# Side-chain substitutions in a minibinder against a response regulatory domain

The target is a response regulatory domain-containing protein.

Target sequence: MLISNMIRRIHVLEDDSDIRDVIEYLLKDEGYELQLSSSFSELKSKLKDSLPDLFLVDVMLPDGNGIEICTDLKNDMFTKHIPVIVMSANPRSKELSTQASADDYISKPFDVDDVVKRIDQLLDKKGTKANPGSTANEIA

Starting binder sequence: GEYRREVRKLRAELASLEPLPDEERFRAFQAVLARWRAEVASTPDPGARRIAHLVSLQAKLEFRHFLKEAGKRARARAGLPPQ

In silico complex, binder last:
């Protein structure tokens, strides 16, 4: 049974404005709510207000490394259960993201259908898990 | 939706360029970029214009990837280490 009226929130951490624009439109068109950050410090600031249902994190950031950020998220009691997808143009990042316990990986340039599919799969899986506790913990 | 359909058309067009040598593919790729930028400029409907703009951004991202991969191939042909 699907709970089709729950709006899921995705936090996108990406410093390239063209990529942010494409991802924002793509995912909003699919019915997701977006939080956008262009830096790790901006992500941390926004997490004080609310938690997303999924993180989409670029590896190359002006003030950090998305793989290390993924490790931090997976070691934090409040975020460790939130799926993390790592994005990168560097294929070496795929192995490192797996070692950091990322839930999935997207190569850039991305296939927009693949992005939607991977997010849908993780949120459908986490959706059955997220309903009882995750919504109550999202502080919004 | 319409955006994903337009991106699929873009990617099919770019895939048709893959058999070309890099120099020819570079020129053909630039023509694709120019067409999508012209599509933005010539589309009066704001919704359709925004979709054309986003497709042009996707094309720009694909072009940056092509340039990086072509550079790797040129370095390999010259016997240089990868960057």
């Amino acid at each position: 049974m699907l709970i089709s009226n729950m709006i899921r929130r995705i936090h996108v951490l990406e410093d390239d404005s063209d990529i942010r624009d494409v991802i924002e439109y793509l995912l909003k068109d699919e019915g997701y709510e977006l939080q956008l950050s262009s830096s790790f410090s901006e992500l941390k600031s926004k997490l004080k207000d609310s938690l997303p249902d999924l993180f989409l994190v670029d590896v190359m950031l002006p003030d950090g490394n998305g793989i290390e950020i993924c490790t931090d998220l997976k070691n934090d009691m409040f975020t460790k259960h939130i799926p993390v997808i790592v994005m990168s143009a560097n294929p070496r990042s795929k192995e490192l993201s797996t070692q950091a316990s990322a839930d999935d990986y997207i190569s850039k340039p991305f296939d927009v259908d693949d992005v939607v599919k991977r997010i849908d799969q993780l949120l459908d899986k986490k959706g059955t898990k997220a309903n009882p506790g995750s919504t109550a913990n999202e502080i919004a | 939706g319409e955006y994903r359909r337009e991106v699929r058309k873009l990617r099919a067009e770019l895939a048709s360029l893959e058999p070309l040598p890099d120099e020819e593919r570079f020129r053909a790729f630039q023509a694709v970029l120019a067409r999508w930028r012209a599509e933005v400029a010539s589309t009066p409907d704001p919704g359709a214009r925004r979709i054309a703009h986003l497709v042009s951004l996707q094309a720009k991202l694909e072009f940056r990837h092509f340039l990086k991969e072509a550079g790797k191939r040129a370095r390999a042909r010259a016997g240089l280490p990868p960057q």

Nothing here is measured; all structures and outcomes are computed predictions.

## Helices 1 and 3 against the target's helical face

The first candidate carries Y3L in helix 1, where binder Tyr3 lies against target Val22, Tyr25 and Leu26. The predicted consequence for complex formation is a gain. Leu3 keeps target Tyr25 and Leu26 but no longer reaches Val22, so a compact aliphatic side chain may fit this hydrophobic patch more comfortably than a ring. This candidate becomes the template, the design on which further substitutions are made.

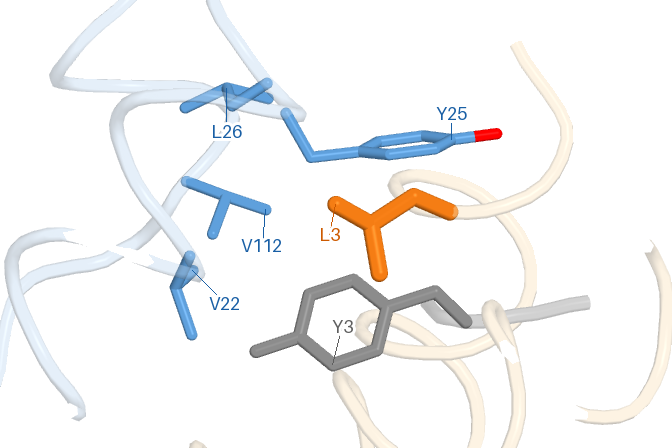
Y3L beside target Val22, Tyr25 and Leu26, with the old side chain gray, the new one orange and target residues blue. Here and below, any dashes link polar atoms that lie close in one sampled model; a bond that most other predictions lack is treated as absent in the text.

Next, R11L replaces a helix 1 arginine touching target Asp111, and L57N a helix 3 leucine touching target Asp18 and Val22. As modeled, the pair appears to impair binding severely. No reliable bound arrangement emerges, so neither substitution can be singled out, and the template is unchanged.

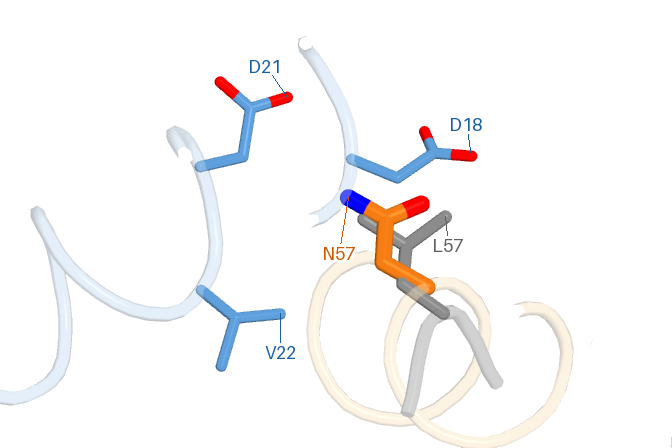
L57N with target Asp18, Asp21 and Val22.

L57S changes the same leucine, while E62I replaces a helix 3 glutamate resting on target Pro109. When both enter the template, predicted binding declines, and neither is kept. Ser57 retains only target Asp18, and Ile62 still meets Pro109. Binder Gln58 picks up target Val22 but loses its hydrogen bond to the Phe110 backbone, which may account for part of the decline.

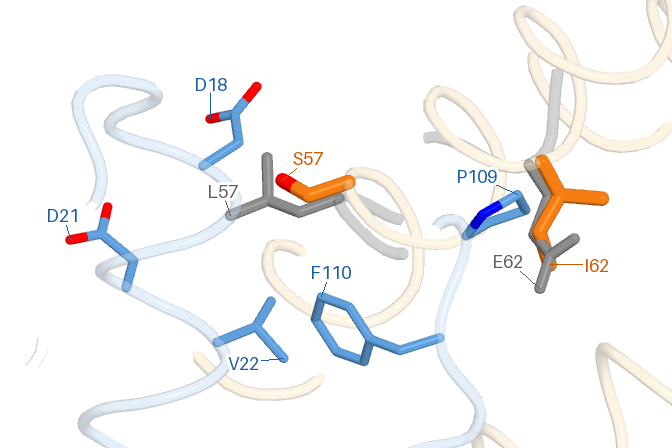
L57S and E62I with target Asp18, Val22, Pro109 and Phe110.

L57M alone exchanges the leucine over target Asp18 and Val22 for another hydrophobic residue. It is a large loss for computed binding and is dropped. The binder cannot be placed with confidence, which suggests that hydrophobicity alone is insufficient here and that side-chain shape matters.

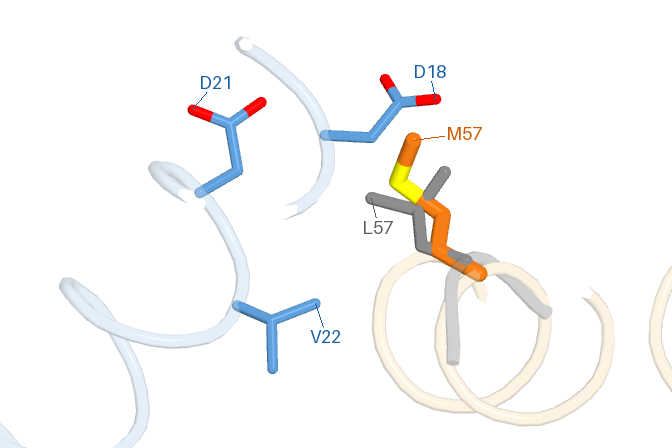
L57M beside target Asp18, Asp21 and Val22.

In helix 1, R5W replaces an arginine with no lasting target contact, and R8Y one that forms a salt bridge with target Asp113. The expected effect on complex formation is a large loss. The model settles on no dependable complex. Removing the charge pair is a plausible cause, though the new tryptophan could also contribute, and both arginines stay.

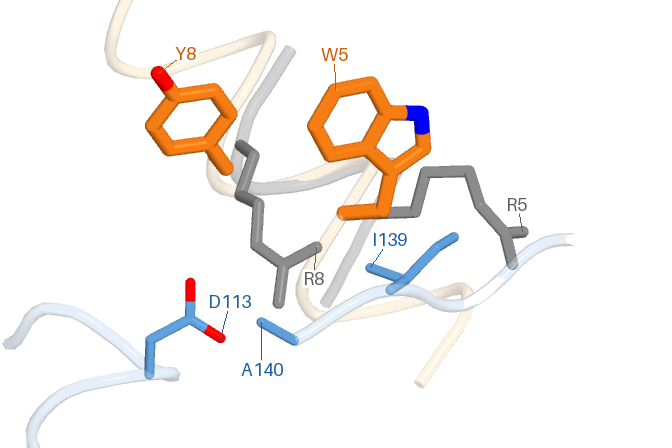
R8Y and R5W laid onto the template's pose, with target Asp113, Ile139 and Ala140.

L57K and Q58Y alter neighbors in helix 3: the leucine on target Asp18 and Val22, and the glutamine hydrogen-bonded to the target Phe110 backbone. In the model, they appear to enhance binding. Lys57 forms salt bridges with target Asp18 and Asp21. Tyr58 preserves the backbone hydrogen bond while its ring meets target Val22 and Phe110, and binder Leu61 now touches Phe110 too. Charge complementarity and fuller packing may both help, and the pair is carried forward.

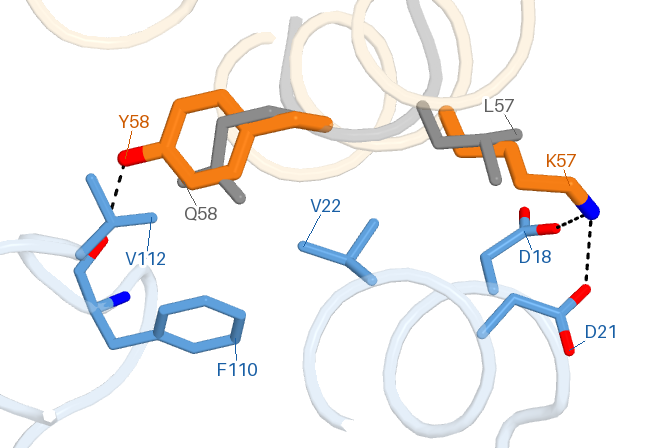
L57K and Q58Y among target Asp18, Asp21, Val22 and Phe110.

The next candidate combines L3W, K57R and K60N. Binder Leu3 sits on target Tyr25 and Leu26, Lys57 pairs with Asp18 and Asp21, and Lys60, a turn further along helix 3, pairs with Asp18. With these substitutions, predicted binding falls steeply, and the template stands. There is no trustworthy pose to inspect. Arginine preserves the charge at 57, so tryptophan's bulk or the missing Lys60 charge may be responsible, but none of the three is isolated.

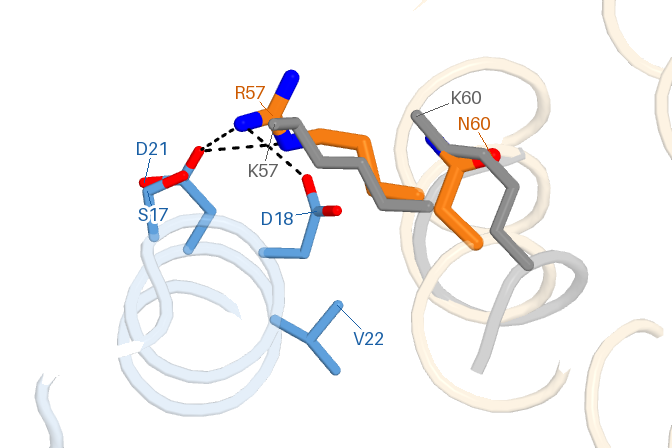
K57R and K60N with target Ser17, Asp18, Asp21 and Val22.

## Helix 2 and the length of helix 3

R37Q changes a helix 2 arginine that has no consistent contact with the target. It is predicted to be about neutral for binding and is not adopted. Gln37 also stays clear of the target, which probably explains the indifference.

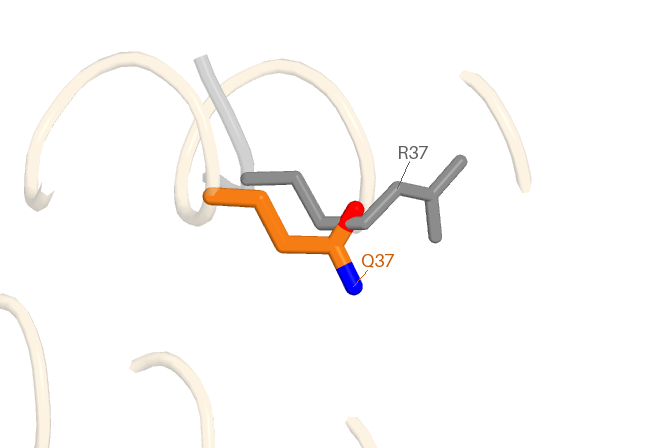
R37Q in the binder, with no target residue near enough to draw.

R50Q, A59F and L61M all fall in helix 3. Binder Arg50 leans on target Tyr25, Ala59 has no regular partner on the target, and Leu61 touches target Ile19 and Phe110. The computed result for complex formation is a gain, and all three join the template.

Gln50 still meets target Tyr25, and Phe59 stays off the interface. Met61 keeps the leucine's partners and extends to target Lys108 and Pro109, while binder Tyr58 gains Val112. Binder Lys57 loses its salt bridge to Asp18 and its packing against Asp21, though it still pairs with the Asp21 charge. Flexible methionine may follow the target loop better than leucine does, but the credit belongs to the set.

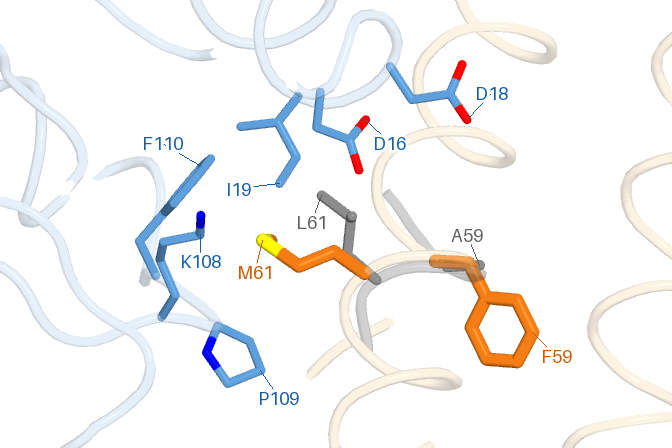
L61M and A59F with target Ile19, Lys108, Pro109 and Phe110.

## The Tyr25 patch and its acidic neighbors

L3T, K57N and R64H replace, respectively, the leucine on target Tyr25 and Leu26, the lysine paired with target Asp21, and a helix 3 arginine paired with target Asp16. Once they are introduced, modeled binding declines sharply. Thr3 holds only Tyr25, Asn57 touches Asp18 without a salt bridge, and His64 has no stable partner. Binder Ile51 also lets go of target Tyr25, and Met61 of Lys108. Thinner packing and lost charge pairs probably add up, and the candidate is set aside.

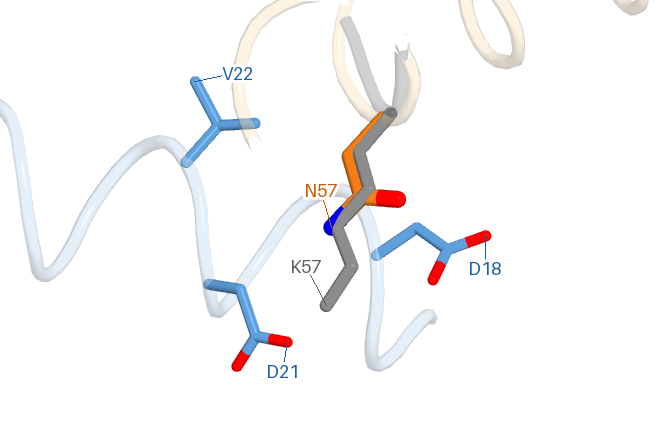
K57N with target Asp18, Asp21 and Val22.

R4F comes with Q50I and K60N. In helix 1, binder Arg4 lies along target Leu26, Val112 and Val116 and forms salt bridges with Glu30 and Asp113; binder Gln50 touches Tyr25, and Lys60 pairs with Asp18. The combination is a heavy loss for predicted binding and is discarded. No convincing complex is found. Phenylalanine could mimic arginine's nonpolar stem but not its charged tip, so lost electrostatic attraction at 4 and 60 is a reasonable suspect.

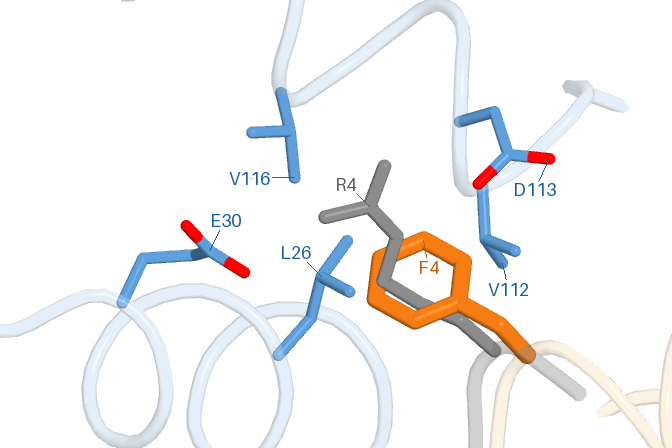
R4F among target Leu26, Glu30, Val112, Asp113 and Val116.

L3F changes the leucine on target Tyr25 and Leu26, and L54E a helix 3 leucine spanning target Asp21, Val22 and Tyr25. The predicted consequence for the complex is a large loss, so both leucines remain. Phe3 adds Val22 and binder Lys57 regains packing against Asp21, but Glu54 keeps only Tyr25. A carboxylate near Asp21 and the nonpolar Val22 is likely unfavorable, and returning a ring to position 3 may also cost something.

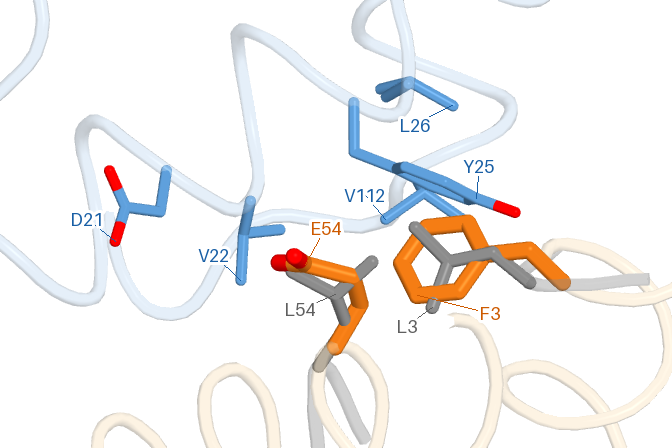
L3F and L54E with target Asp21, Val22, Tyr25 and Leu26.

## Around the Phe110 loop and Asp21

R11N removes the binder arginine that, in the current template, touches target Asp111 and hydrogen-bonds to the Phe110 backbone. As modeled, it appears to leave binding essentially unaffected and is not kept. Asn11 makes no lasting contact, binder Met61 loses target Lys108, and Lys57 recovers its salt bridge with Asp18. The Arg11 contacts seem either dispensable or offset by that recovery.

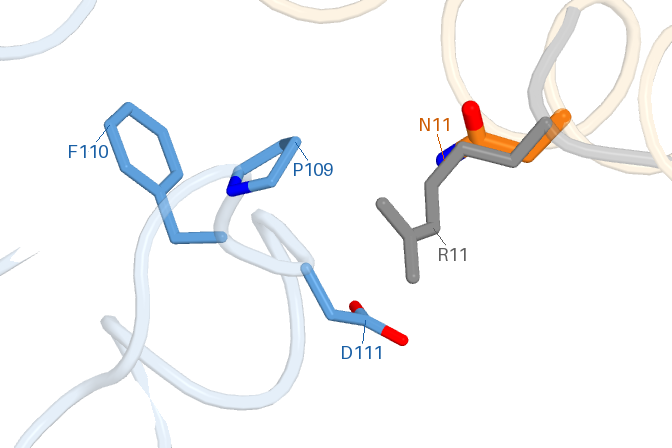
R11N beside target Pro109, Phe110 and Asp111.

F26L alters a helix 2 residue outside the interface, K57M the lysine that touches target Asp18 and pairs with Asp21, and E62V the glutamate on target Pro109. When the three enter the template, expected binding declines, and none is retained. Met57 and Val62 still touch Asp18 and Pro109, respectively, but the salt bridge is gone and binder Met61 slips off target Lys108. The missing charge is a likely contributor.

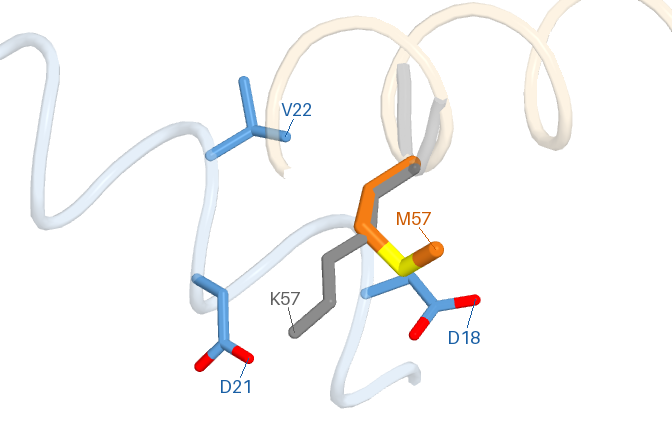
K57M with target Asp18, Asp21 and Val22.

R8P, I51F and K57L replace the arginine paired with target Asp113, a helix 3 isoleucine on target Tyr25, and the lysine paired with target Asp21. Together they are a major loss for computed binding, leaving the template as it is. The binder's placement becomes uncertain. Proline tends to disrupt helices, and neither it nor leucine can form a salt bridge, so several causes are plausible.

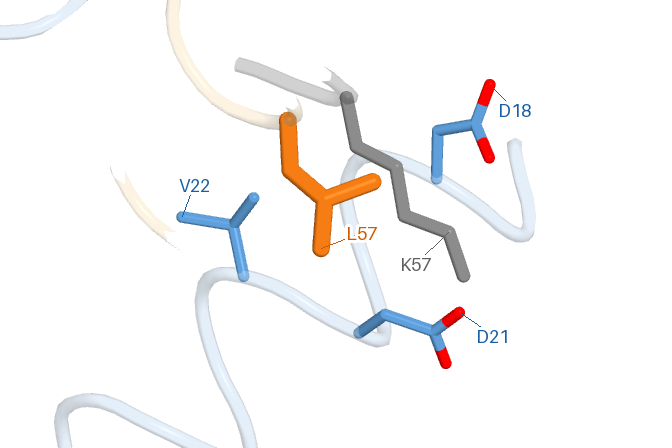
K57L beside target Asp18, Asp21 and Val22.

Y58F removes only the hydroxyl of binder Tyr58, a residue that rests against target Phe110 and Val112 and hydrogen-bonds to the Phe110 backbone. The modeled effect on complex formation is a large loss. Phe58 keeps the packing and adds target Val22, and binder Lys57 engages Asp18 and Asp21 more fully, while Met61 loses Lys108. The hydrogen bond, however, is absent. Its loss most likely outweighs the added contacts, since a backbone polar group is costly to cover without a partner. Tyr58 stays.

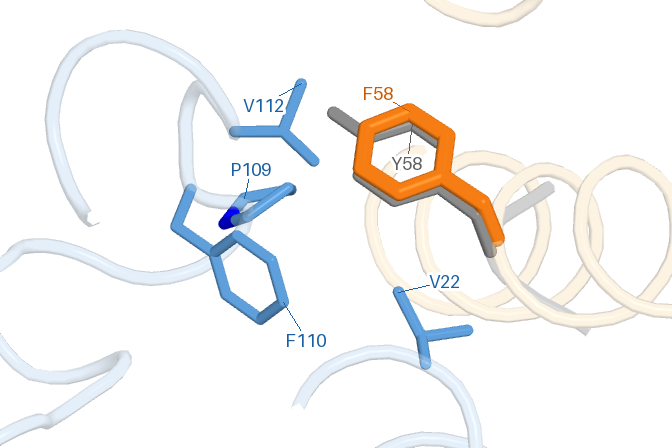
Y58F among target Val22, Pro109, Phe110 and Val112.

## Helix 2 and the charged contacts

V32I enlarges a helix 2 valine that makes no persistent target contact. In the prediction it appears to leave binding about the same, and it is not carried forward. Ile32 likewise stays out of the interface, and the binder seems to tolerate the extra carbon.

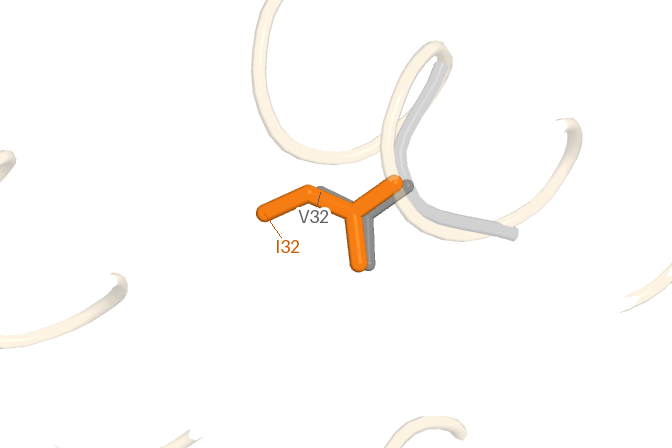
V32I in the binder, with no target residue close enough to show.

V32I then appears with R11K and K57N. Binder Arg11 contacts target Asp111 and the Phe110 backbone, while Lys57 touches target Asp18 and pairs with Asp21. With these in the template, predicted binding declines, and they are not kept. Lys11 trades the backbone hydrogen bond for a salt bridge with Asp111, and Asn57 only touches Asp18. Because V32I and the earlier replacement of Arg11 each change little alone, losing the Lys57 charge is the likeliest cause.

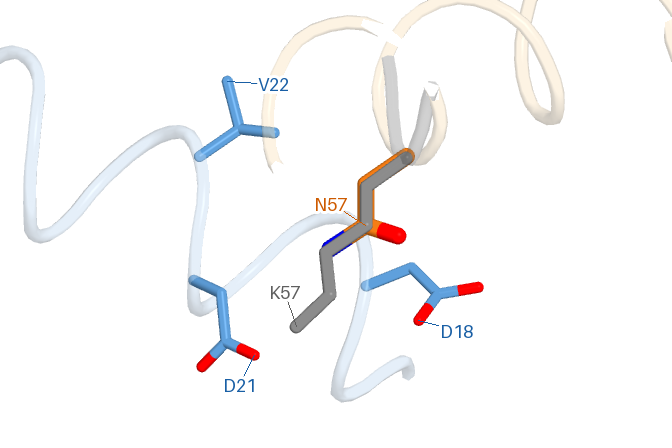
K57N near target Asp18, Asp21 and Val22.

## The whole interface

The best design carries Y3L, R50Q, L57K, Q58Y, A59F and L61M. It is predicted to bind far better than the starting binder, and its interface is modeled with confidence.

Final binder sequence: GELRREVRKLRAELASLEPLPDEERFRAFQAVLARWRAEVASTPDPGARQIAHLVSKYFKMEFRHFLKEAGKRARARAGLPPQ

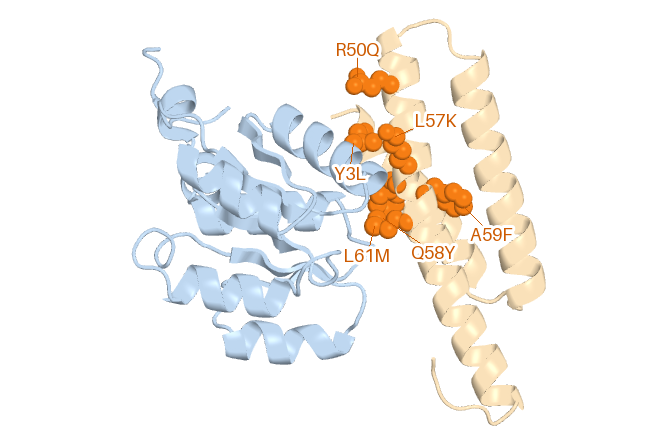
The final complex, with the target pale blue, the binder pale orange and side chains that differ from the start as orange spheres.

The predictions favor a binder that uses helices 1 and 3 to cover the target's hydrophobic surface and meet the surrounding acidic residues with positive charge. The clearest preference is tyrosine at binder position 58, with a ring for target Phe110 and Val112 and a hydroxyl for the Phe110 backbone. Around it, they favor leucine at 3 against target Tyr25 and Leu26. On the evidence of combined substitutions, they also favor leucine at 54 over target Val22 and Tyr25, and methionine at 61 between Ile19 and the Lys108 to Phe110 loop.

Among charged positions, the favored pattern is binder Lys57 opposite target Asp21, Lys60 opposite Asp18, Arg64 opposite Asp16, Arg4 opposite Glu30 and Asp113, and Arg8 opposite Asp113, although none of these charges is tested alone. Binder positions 11, 32 and 37 tolerate the single substitutions tried. The predictions argue against removing the Tyr58 hydroxyl or placing methionine at 57 and, less directly, against neutralizing the salt-bridging residues, putting an acid at 54 or an aromatic ring at 3, and introducing proline into helix 1.